# Editing a minibinder against a Halomicrobium DUF7344 protein

The target is a DUF7344 domain-containing protein from Halomicrobium.

Target sequence: MGNDCQDEGSGREDPADDERSGQAERPDAPPTPSVAFGLLADKRPRFLLYVLHERGGTMTLDELAPHLAVVANDTTSERLTAETEERVRARLYHADVPKLAECGLVTYDSDSGAVTLTDAGDGLEPYLEFARERERDDVDAFLRRCRRDQEE

Starting binder: SEDEEEDDEEPSGPIRVTLAEAPAEFLAIILRDFAEKYDAEVTISFTDLDDGDVTLTIIVTSDDADDIKEVLEKIIKMIKEFQKLVKKVSS

Modelled complex:
Amino acid sequence: MGNDCQDEGSGREDPADDERSGQAERPDAPPTPSVAFGLLADKRPRFLLYVLHERGGTMTLDELAPHLAVVANDTTSERLTAETEERVRARLYHADVPKLAECGLVTYDSDSGAVTLTDAGDGLEPYLEFARERERDDVDAFLRRCRRDQEE
Amino acid sequence: SEDEEEDDEEPSGPIRVTLAEAPAEFLAIILRDFAEKYDAEVTISFTDLDDGDVTLTIIVTSDDADDIKEVLEKIIKMIKEFQKLVKKVSS
Repeated sequence: MGNDCQDEGSGREDPADDERSGQAERPDAPPTPSVAFGLLADKRPRFLLYVLHERGGTMTLDELAPHLAVVANDTTSERLTAETEERVRARLYHADVPKLAECGLVTYDSDSGAVTLTDAGDGLEPYLEFARERERDDVDAFLRRCRRDQEE
Repeated sequence: SEDEEEDDEEPSGPIRVTLAEAPAEFLAIILRDFAEKYDAEVTISFTDLDDGDVTLTIIVTSDDADDIKEVLEKIIKMIKEFQKLVKKVSS
């Protein structure tokens, strides 16, 4: 009876890797360290968090996109094209905001387009501040520009 | 004892720091962004340890040796501040 005929239990493959929780519930636990550090490693998520904090915790994607497009393209608000801004807006919607929400750092309202900071990010504040200190000139210029543009 | 290793004035020698894996990956990215701002190249290798920590080996190079020394000093200070931060938060 000893038999090792092939029989690779061709068990079902797992569901697609690209999974999203359908429910937009606020997470109750802090983000895992690995996910949090991976998120803070990208410049756009860091600068998104900087400007949300500066602006009282809530901004829409339409408000965020031109500010982050300036940073991403090393340009000014006056030289920003609508095409470039739309590309950044798409990346915020498809990548940056979902990653921040998965970490529990923001919530996103698809009806209004609003991105809102949560309280769960307190565990990450020291690391975000560490990064801010190392890019202080860029961050200060970015936030000054954001304030100036809003007052028009 | 055969030779002295005190060959000085090459500021691009390796820097080593040991951290948990996730903080180490974060630090490596911040260091690369920092060095690029000063037109320096940073090579970072990770060496996994048995306990889950990693050791970063950091090599900074540039065509201008004077700039390299200044960049290295800033990087070393940054690493020490980050280690202190990680200890503080984890205690």

Every structure and binding outcome here comes from computed models of the complex, not from measurement.

## Glutamate in place of Pro23

The binder's Pro23, in its first helix, rests against the target's Phe37. Can glutamate take over?

Predicted affinity decreases sharply. The variant has no reliable docking position, perhaps because a negative charge suits an aromatic neighbour poorly.

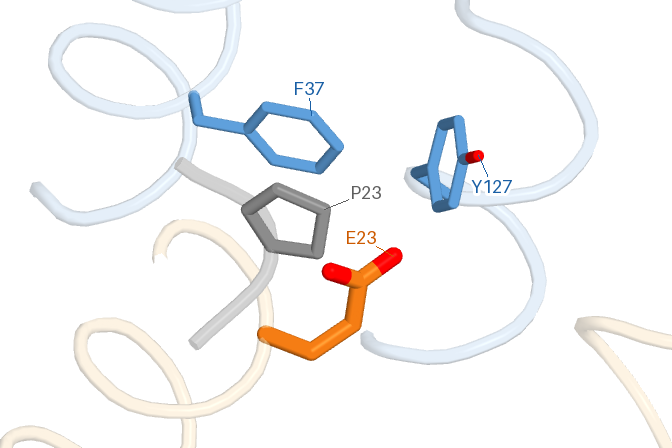
Glutamate (orange) overlaid on Pro23 (gray) in the earlier pose, with the target's Phe37 and Tyr127 (blue). In every panel, a dashed line is a polar contact in that particular model; only those that persist from model to model count as bonds in the text.

## Leucine in place of Ile29

Does it matter which isomer sits here, where the binder's Ile29 meets the target's Ala41?

It does: leucine ranks lower, and its complex is uncertain. Both side chains are equally large and nonpolar, so shape may be responsible.

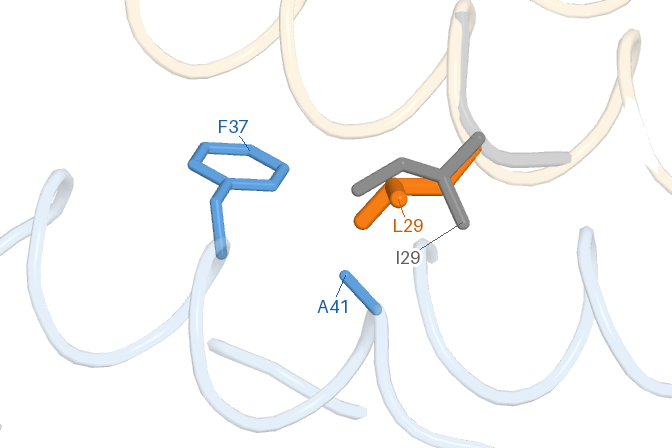
Leucine overlaid on Ile29, near the target's Phe37 and Ala41.

## Proline in place of Ile29

What if proline faces the target's Ala41 instead?

Predicted affinity increases, and this becomes the current lead. Pro29 only grazes Ala41, while the binder's Ala22 gains the target's Ser34. The binder's Met78 and Phe82 lose the target's Phe130 and Tyr127, respectively. Proline often disrupts helices, but here it may reseat one favorably.

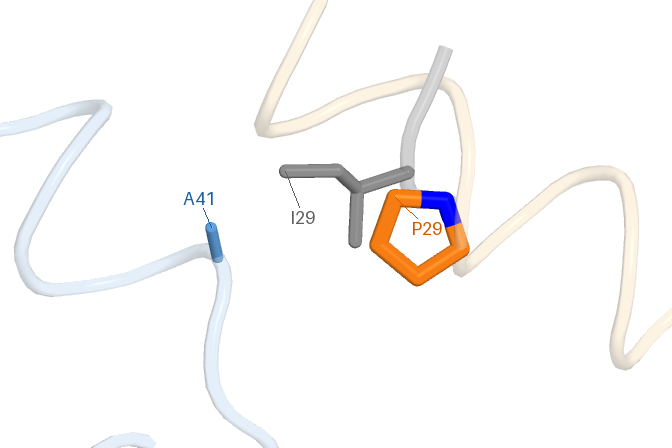
Proline in place of Ile29, beside the target's Ala41.

## Tyrosine in place of Phe26, methionine in place of Phe82

The binder's Phe26 lies against the target's Phe37, Leu40 and Tyr127, and Phe82, on its second helix, meets the target's Phe130. Can both rings change?

The pair is predicted to be very harmful, leaving no dependable pose. Burying a hydroxyl or losing a flat ring could each explain it.

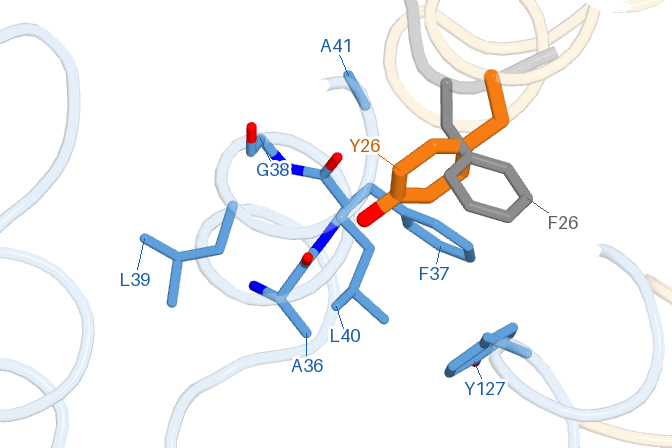
Tyrosine overlaid on Phe26, among the target's Phe37, Leu40 and Tyr127.

## Asparagine in place of Val89

Late in the second helix, the binder's Val89 touches the target's Pro126 and Tyr127. Will a polar residue do?

The edit is predicted to be harmless, but brings no gain and is not kept. Asn89 retains only Tyr127, suggesting that valine contributes little in this pose.

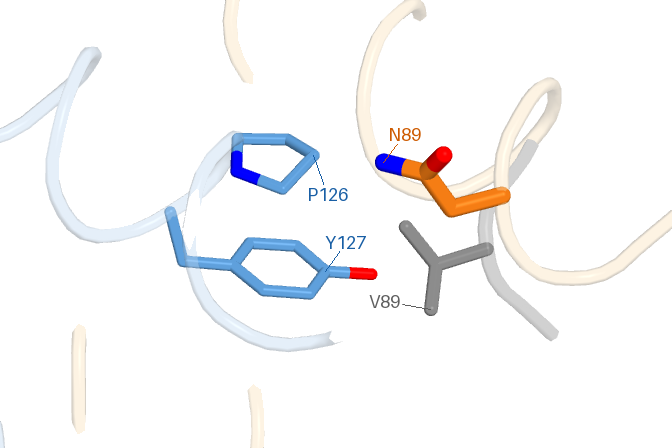
Asparagine in place of Val89, with the target's Pro126 and Tyr127.

## Methionine in place of Glu25, glutamine in place of Phe82

The binder's Glu25 just brushes the target's Ala41, while Phe82 leans on the target's Phe130. How does this pair fare?

It ranks far lower, with no trustworthy placement. Trading a nonpolar ring for an amide is the likelier cause, though neither edit is tested alone.

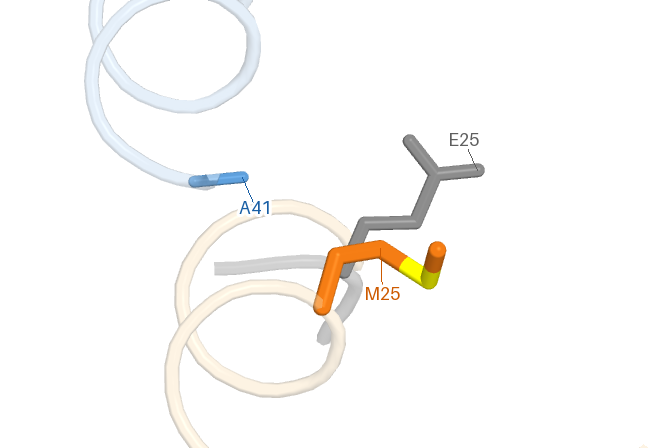
Methionine overlaid on Glu25, near the target's Ala41.

## Aspartate in place of Glu25, leucine in place of Thr55

The binder's Glu25 hardly reaches the target's Ala41, and Thr55, on the third strand, has no lasting target contact. Can such peripheral edits matter?

Predicted affinity increases greatly, and both join the current lead. Their own contacts are unchanged and don't explain the gain. Elsewhere, the binder's Met78, Val86 and Val89 pick up the target's Phe130, Phe37 and Pro33, respectively, while the binder's Ile30 loses Phe130. The effect may be indirect, through how the helices sit.

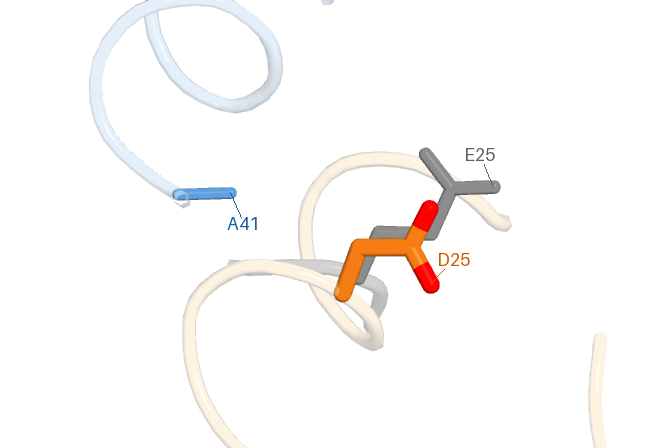
Aspartate in place of Glu25, beside the target's Ala41.

## Glutamine in place of Pro23, leucine in place of Ile30, isoleucine in place of Met78, histidine in place of Val89

On the target, Pro23 touches Phe37; Ile30 touches Ala131 and Arg134; Met78 touches Phe130 and Arg134; and Val89 touches Pro33, Phe37 and Tyr127. What happens when all four change?

The design ranks lower. Gln23 keeps Phe37 and Leu30 trades Arg134 for Phe130, but Ile78 loses Phe130 and His89 meets only Pro126. Thinner packing along the second helix may be the cost.

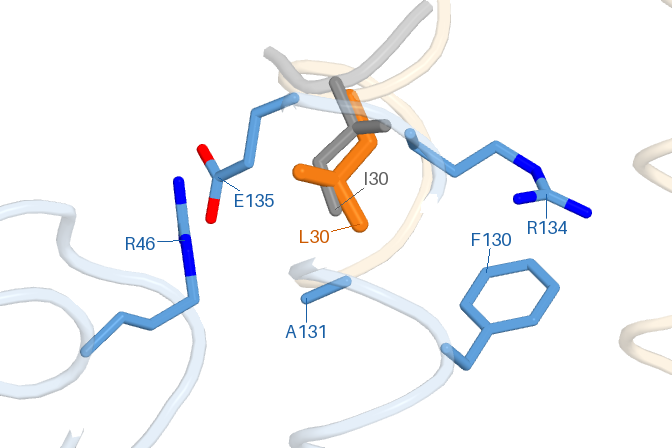
Leucine in place of Ile30, with the target's Phe130, Ala131, Arg134 and Glu135.

## Glutamate in place of Ser90

The binder's Ser90 skims the target's Pro33. Is a longer side chain useful?

Predicted affinity holds steady, and the current lead stays. Glu90 does reach Pro33, but a contact so near the binder's end probably adds little.

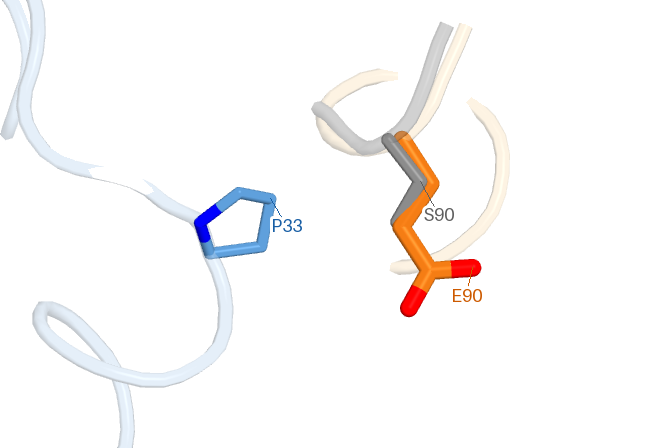
Glutamate in place of Ser90, beside the target's Pro33.

## Leucine in place of Ala22, tyrosine in place of Pro23, glycine in place of Phe34, lysine in place of Glu81

The binder's Ala22, Pro23 and Phe34 contact the target's Ser34, Phe37 and Arg134, respectively, and its Glu81 forms a salt bridge with that arginine. Can these be exchanged together?

Predicted affinity decreases steeply, and no clear pose emerges. Glycine removes a ring from beside Arg134 and lysine brings a like charge, both plausible culprits.

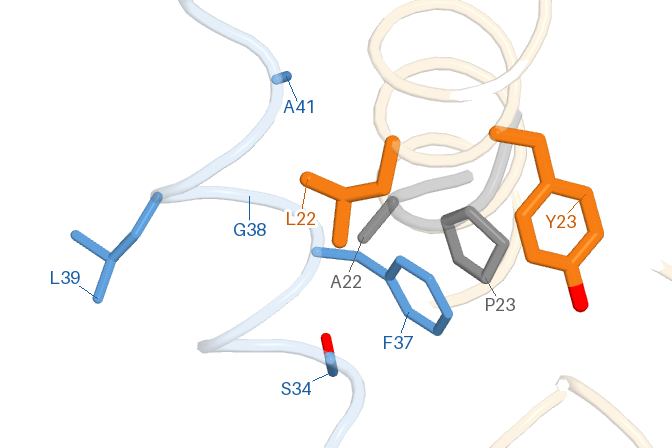
Leucine and tyrosine overlaid on Ala22 and Pro23, near the target's Ser34 and Phe37.

## Asparagine in place of Asp53, glutamate in place of Ser90

The binder's Asp53, on the third strand, makes no regular target contact, and Ser90 lightly touches the target's Pro33. Does pairing these edits change anything?

The ranking is about level, so neither is kept. Glu90 again meets Pro33, and Asn53 stays out of the interface.

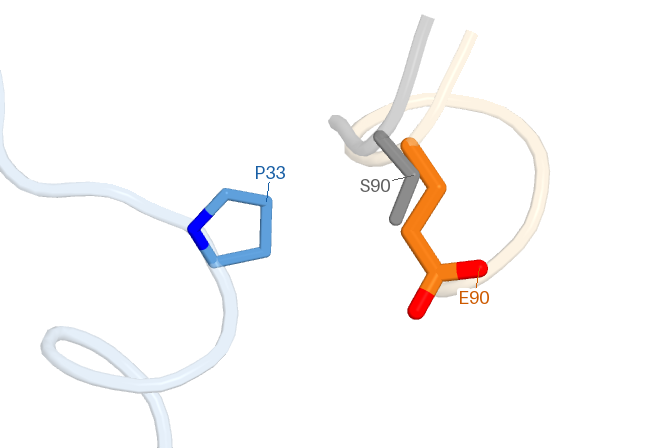
Glutamate in place of Ser90, with the target's Pro33.

## Histidine in place of Phe34, proline in place of Asp48, arginine in place of Lys74, histidine in place of Val89

The binder's Phe34 rests on the target's Arg134, and Val89 on the target's Pro33, Phe37 and Tyr127. Asp48 and Lys74 lie outside the interface. How does this set compare?

It ranks far lower. His34 and His89 hydrogen-bond to the target's backbone at Arg134 and Gly123, respectively. However, the binder's Phe26 and Met78 lose the target's Phe130, and Val86 and position 89 lose Phe37. The new bonds apparently cannot replace that packing.

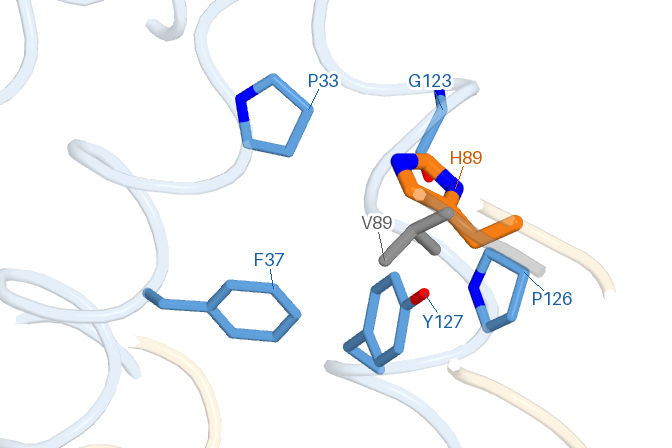
Histidine in place of Val89, with the target's Pro33, Phe37, Gly123 and Tyr127.

## Glutamine in place of Pro23, lysine in place of Glu70, isoleucine in place of Met78, methionine in place of Val89

On the target, Pro23 meets Phe37, Met78 meets Phe130 and Arg134, and Val89 meets Pro33, Phe37 and Tyr127. The binder's Glu70 has no steady partner there. What does this combination do?

It is predicted to be strongly harmful. Gln23 still touches Phe37, but Ile78 scarcely reaches its partners, and Met89 exchanges Pro33 and Phe37 for Pro126. Again, the second helix seems to lose its grip.

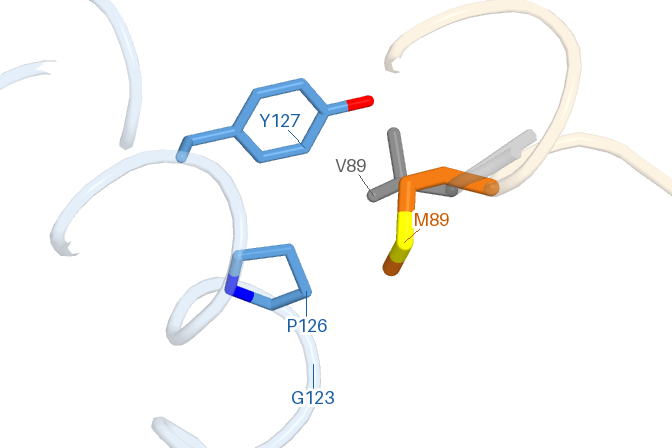
Methionine in place of Val89, old binder overlaid on the new pose, with the target's Pro126 and Tyr127.

## Phenylalanine in place of Pro23, tyrosine in place of Phe82

The binder's Pro23 and Phe82 share the target's Phe37, and Phe82 also touches the target's Phe130. Is there room for larger residues?

Predicted affinity decreases markedly, and the docking is unresolved. A hydroxyl between the target's rings may be the trouble, as every variant replacing Phe82 ranks far lower, though always with a second edit.

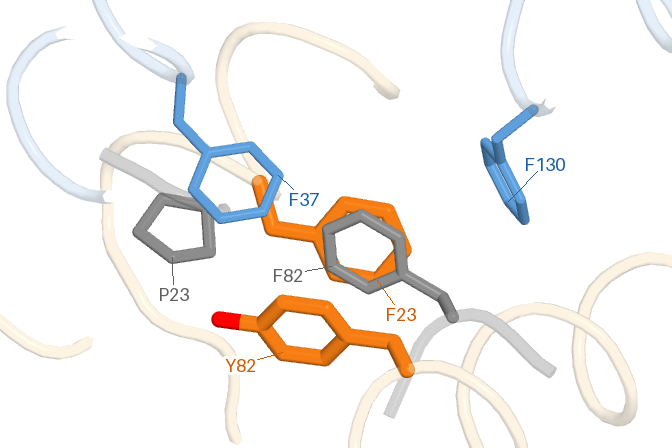
Tyrosine and phenylalanine overlaid on Phe82 and Pro23, with the target's Phe37 and Phe130.

## Glutamate in place of Ala22, asparagine in place of Pro23, glutamate in place of Leu27, glutamine in place of Glu81

The binder's Ala22, Pro23 and Leu27 touch the target's Ser34, Phe37 and Phe130, respectively, while Glu81 pairs with the target's Arg134. Can this face be more polar?

The variant ranks much lower and finds no convincing pose. Charge beside Phe130 and the removal of a salt bridge could both contribute.

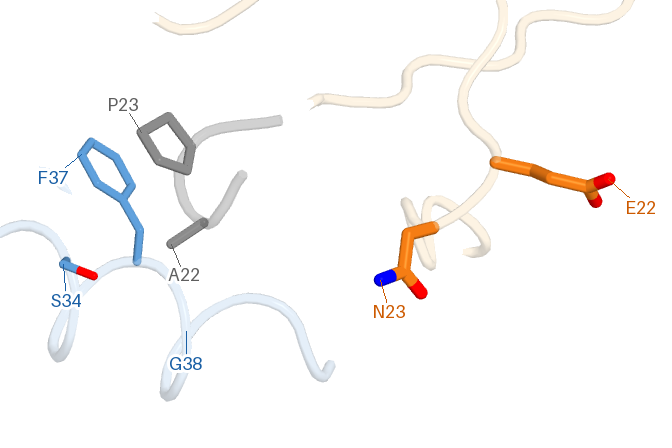
Glutamate and asparagine overlaid on Ala22 and Pro23, near the target's Ser34 and Phe37.

## Asparagine in place of Val89, revisited

In the current lead, the binder's Val89 touches the target's Pro33, Phe37 and Tyr127. What does asparagine do in this setting?

This time, predicted affinity decreases sharply. Asn89 hydrogen-bonds to Tyr127 but gives up Pro33 and Phe37, and the binder's Val86 also loses Phe37. The once neutral edit probably hurts because valine now has more nonpolar packing to lose.

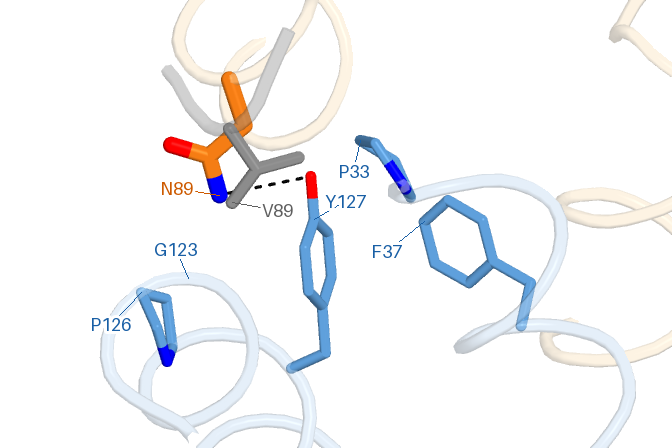
Asparagine in place of Val89, with the target's Pro33, Phe37 and Tyr127.

## Glutamate in place of Ala20, tyrosine in place of Pro23, leucine in place of Ile30, lysine in place of Asp33

The binder's Ala20, on the first strand, has no stable target contact. Pro23 touches the target's Phe37, Ile30 its Ala131 and Arg134, and Asp33 grazes its Lys43. How do these edits fare together?

They are predicted to be helpful, and all enter the current lead. On the target, Glu20 hydrogen-bonds to Ser34, Tyr23 covers Pro33 and Phe37, Leu30 adds Phe130 and Glu135, and Lys33 forms a salt bridge with Asp138. The binder's Val89 loses Phe37. Broader packing and matched charges may explain the gain, but no single edit can take credit: Tyr23 and Leu30 also appear in lower-ranking designs.

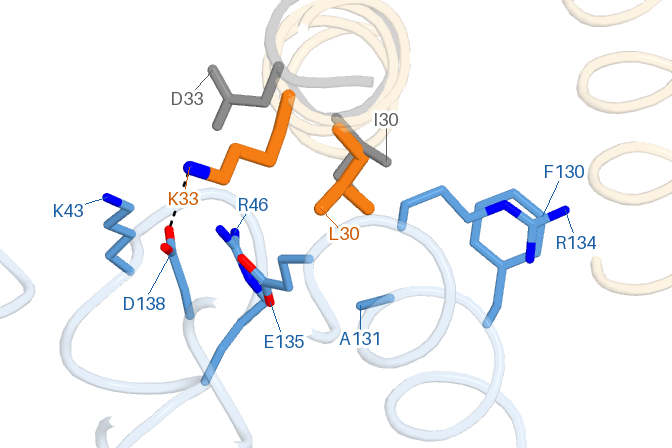
Leucine and lysine in place of Ile30 and Asp33, with the target's Phe130, Arg134, Glu135 and Asp138.

## What the target wants

That design is the best overall, ranking far above the start with a confidently predicted interface. It carries Glu20, Tyr23, Asp25, Pro29, Leu30, Lys33 and Leu55.

Final binder: SEDEEEDDEEPSGPIRVTLEEAYADFLAPLLRKFAEKYDAEVTISFTDLDDGDVLLTIIVTSDDADDIKEVLEKIIKMIKEFQKLVKKVSS

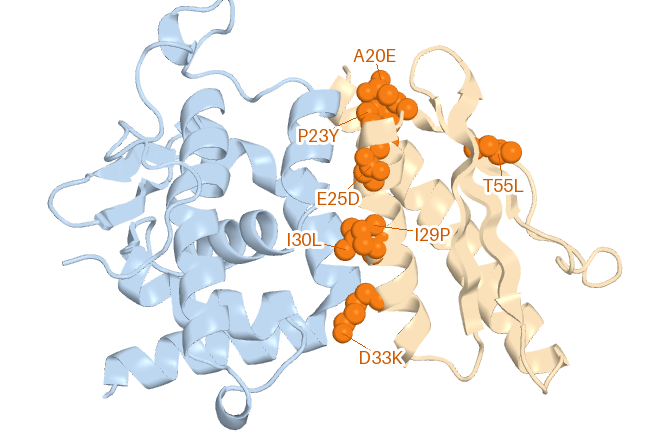
The final complex, target pale blue and binder pale orange, with side chains that differ from the start as orange spheres.

The predictions favor nonpolar cover from both binder helices over the target's Phe37 and Phe130. That means phenylalanine at binder positions 26 and 82, leucine at 27, 30 and 85, methionine at 78 and valine at 86. The binder's Tyr23 and Val89 extend this cover to the target's Pro33.

At the rim, the favored design sets a ring at binder position 34 and an acid at 81 against the target's Arg134, a base at 33 against its Asp138, and a hydrogen-bonding group at 20 near its Ser34. Proline at 29 and the Asp25 and Leu55 pair are also favored, despite little direct contact.

The predictions argue against glutamate at binder position 23, leucine at 29, and trading nonpolar packing at 89 for a hydrogen bond. Replacing Phe26, Met78, Glu81 or Phe82 also looks risky, although that evidence comes only from combined edits.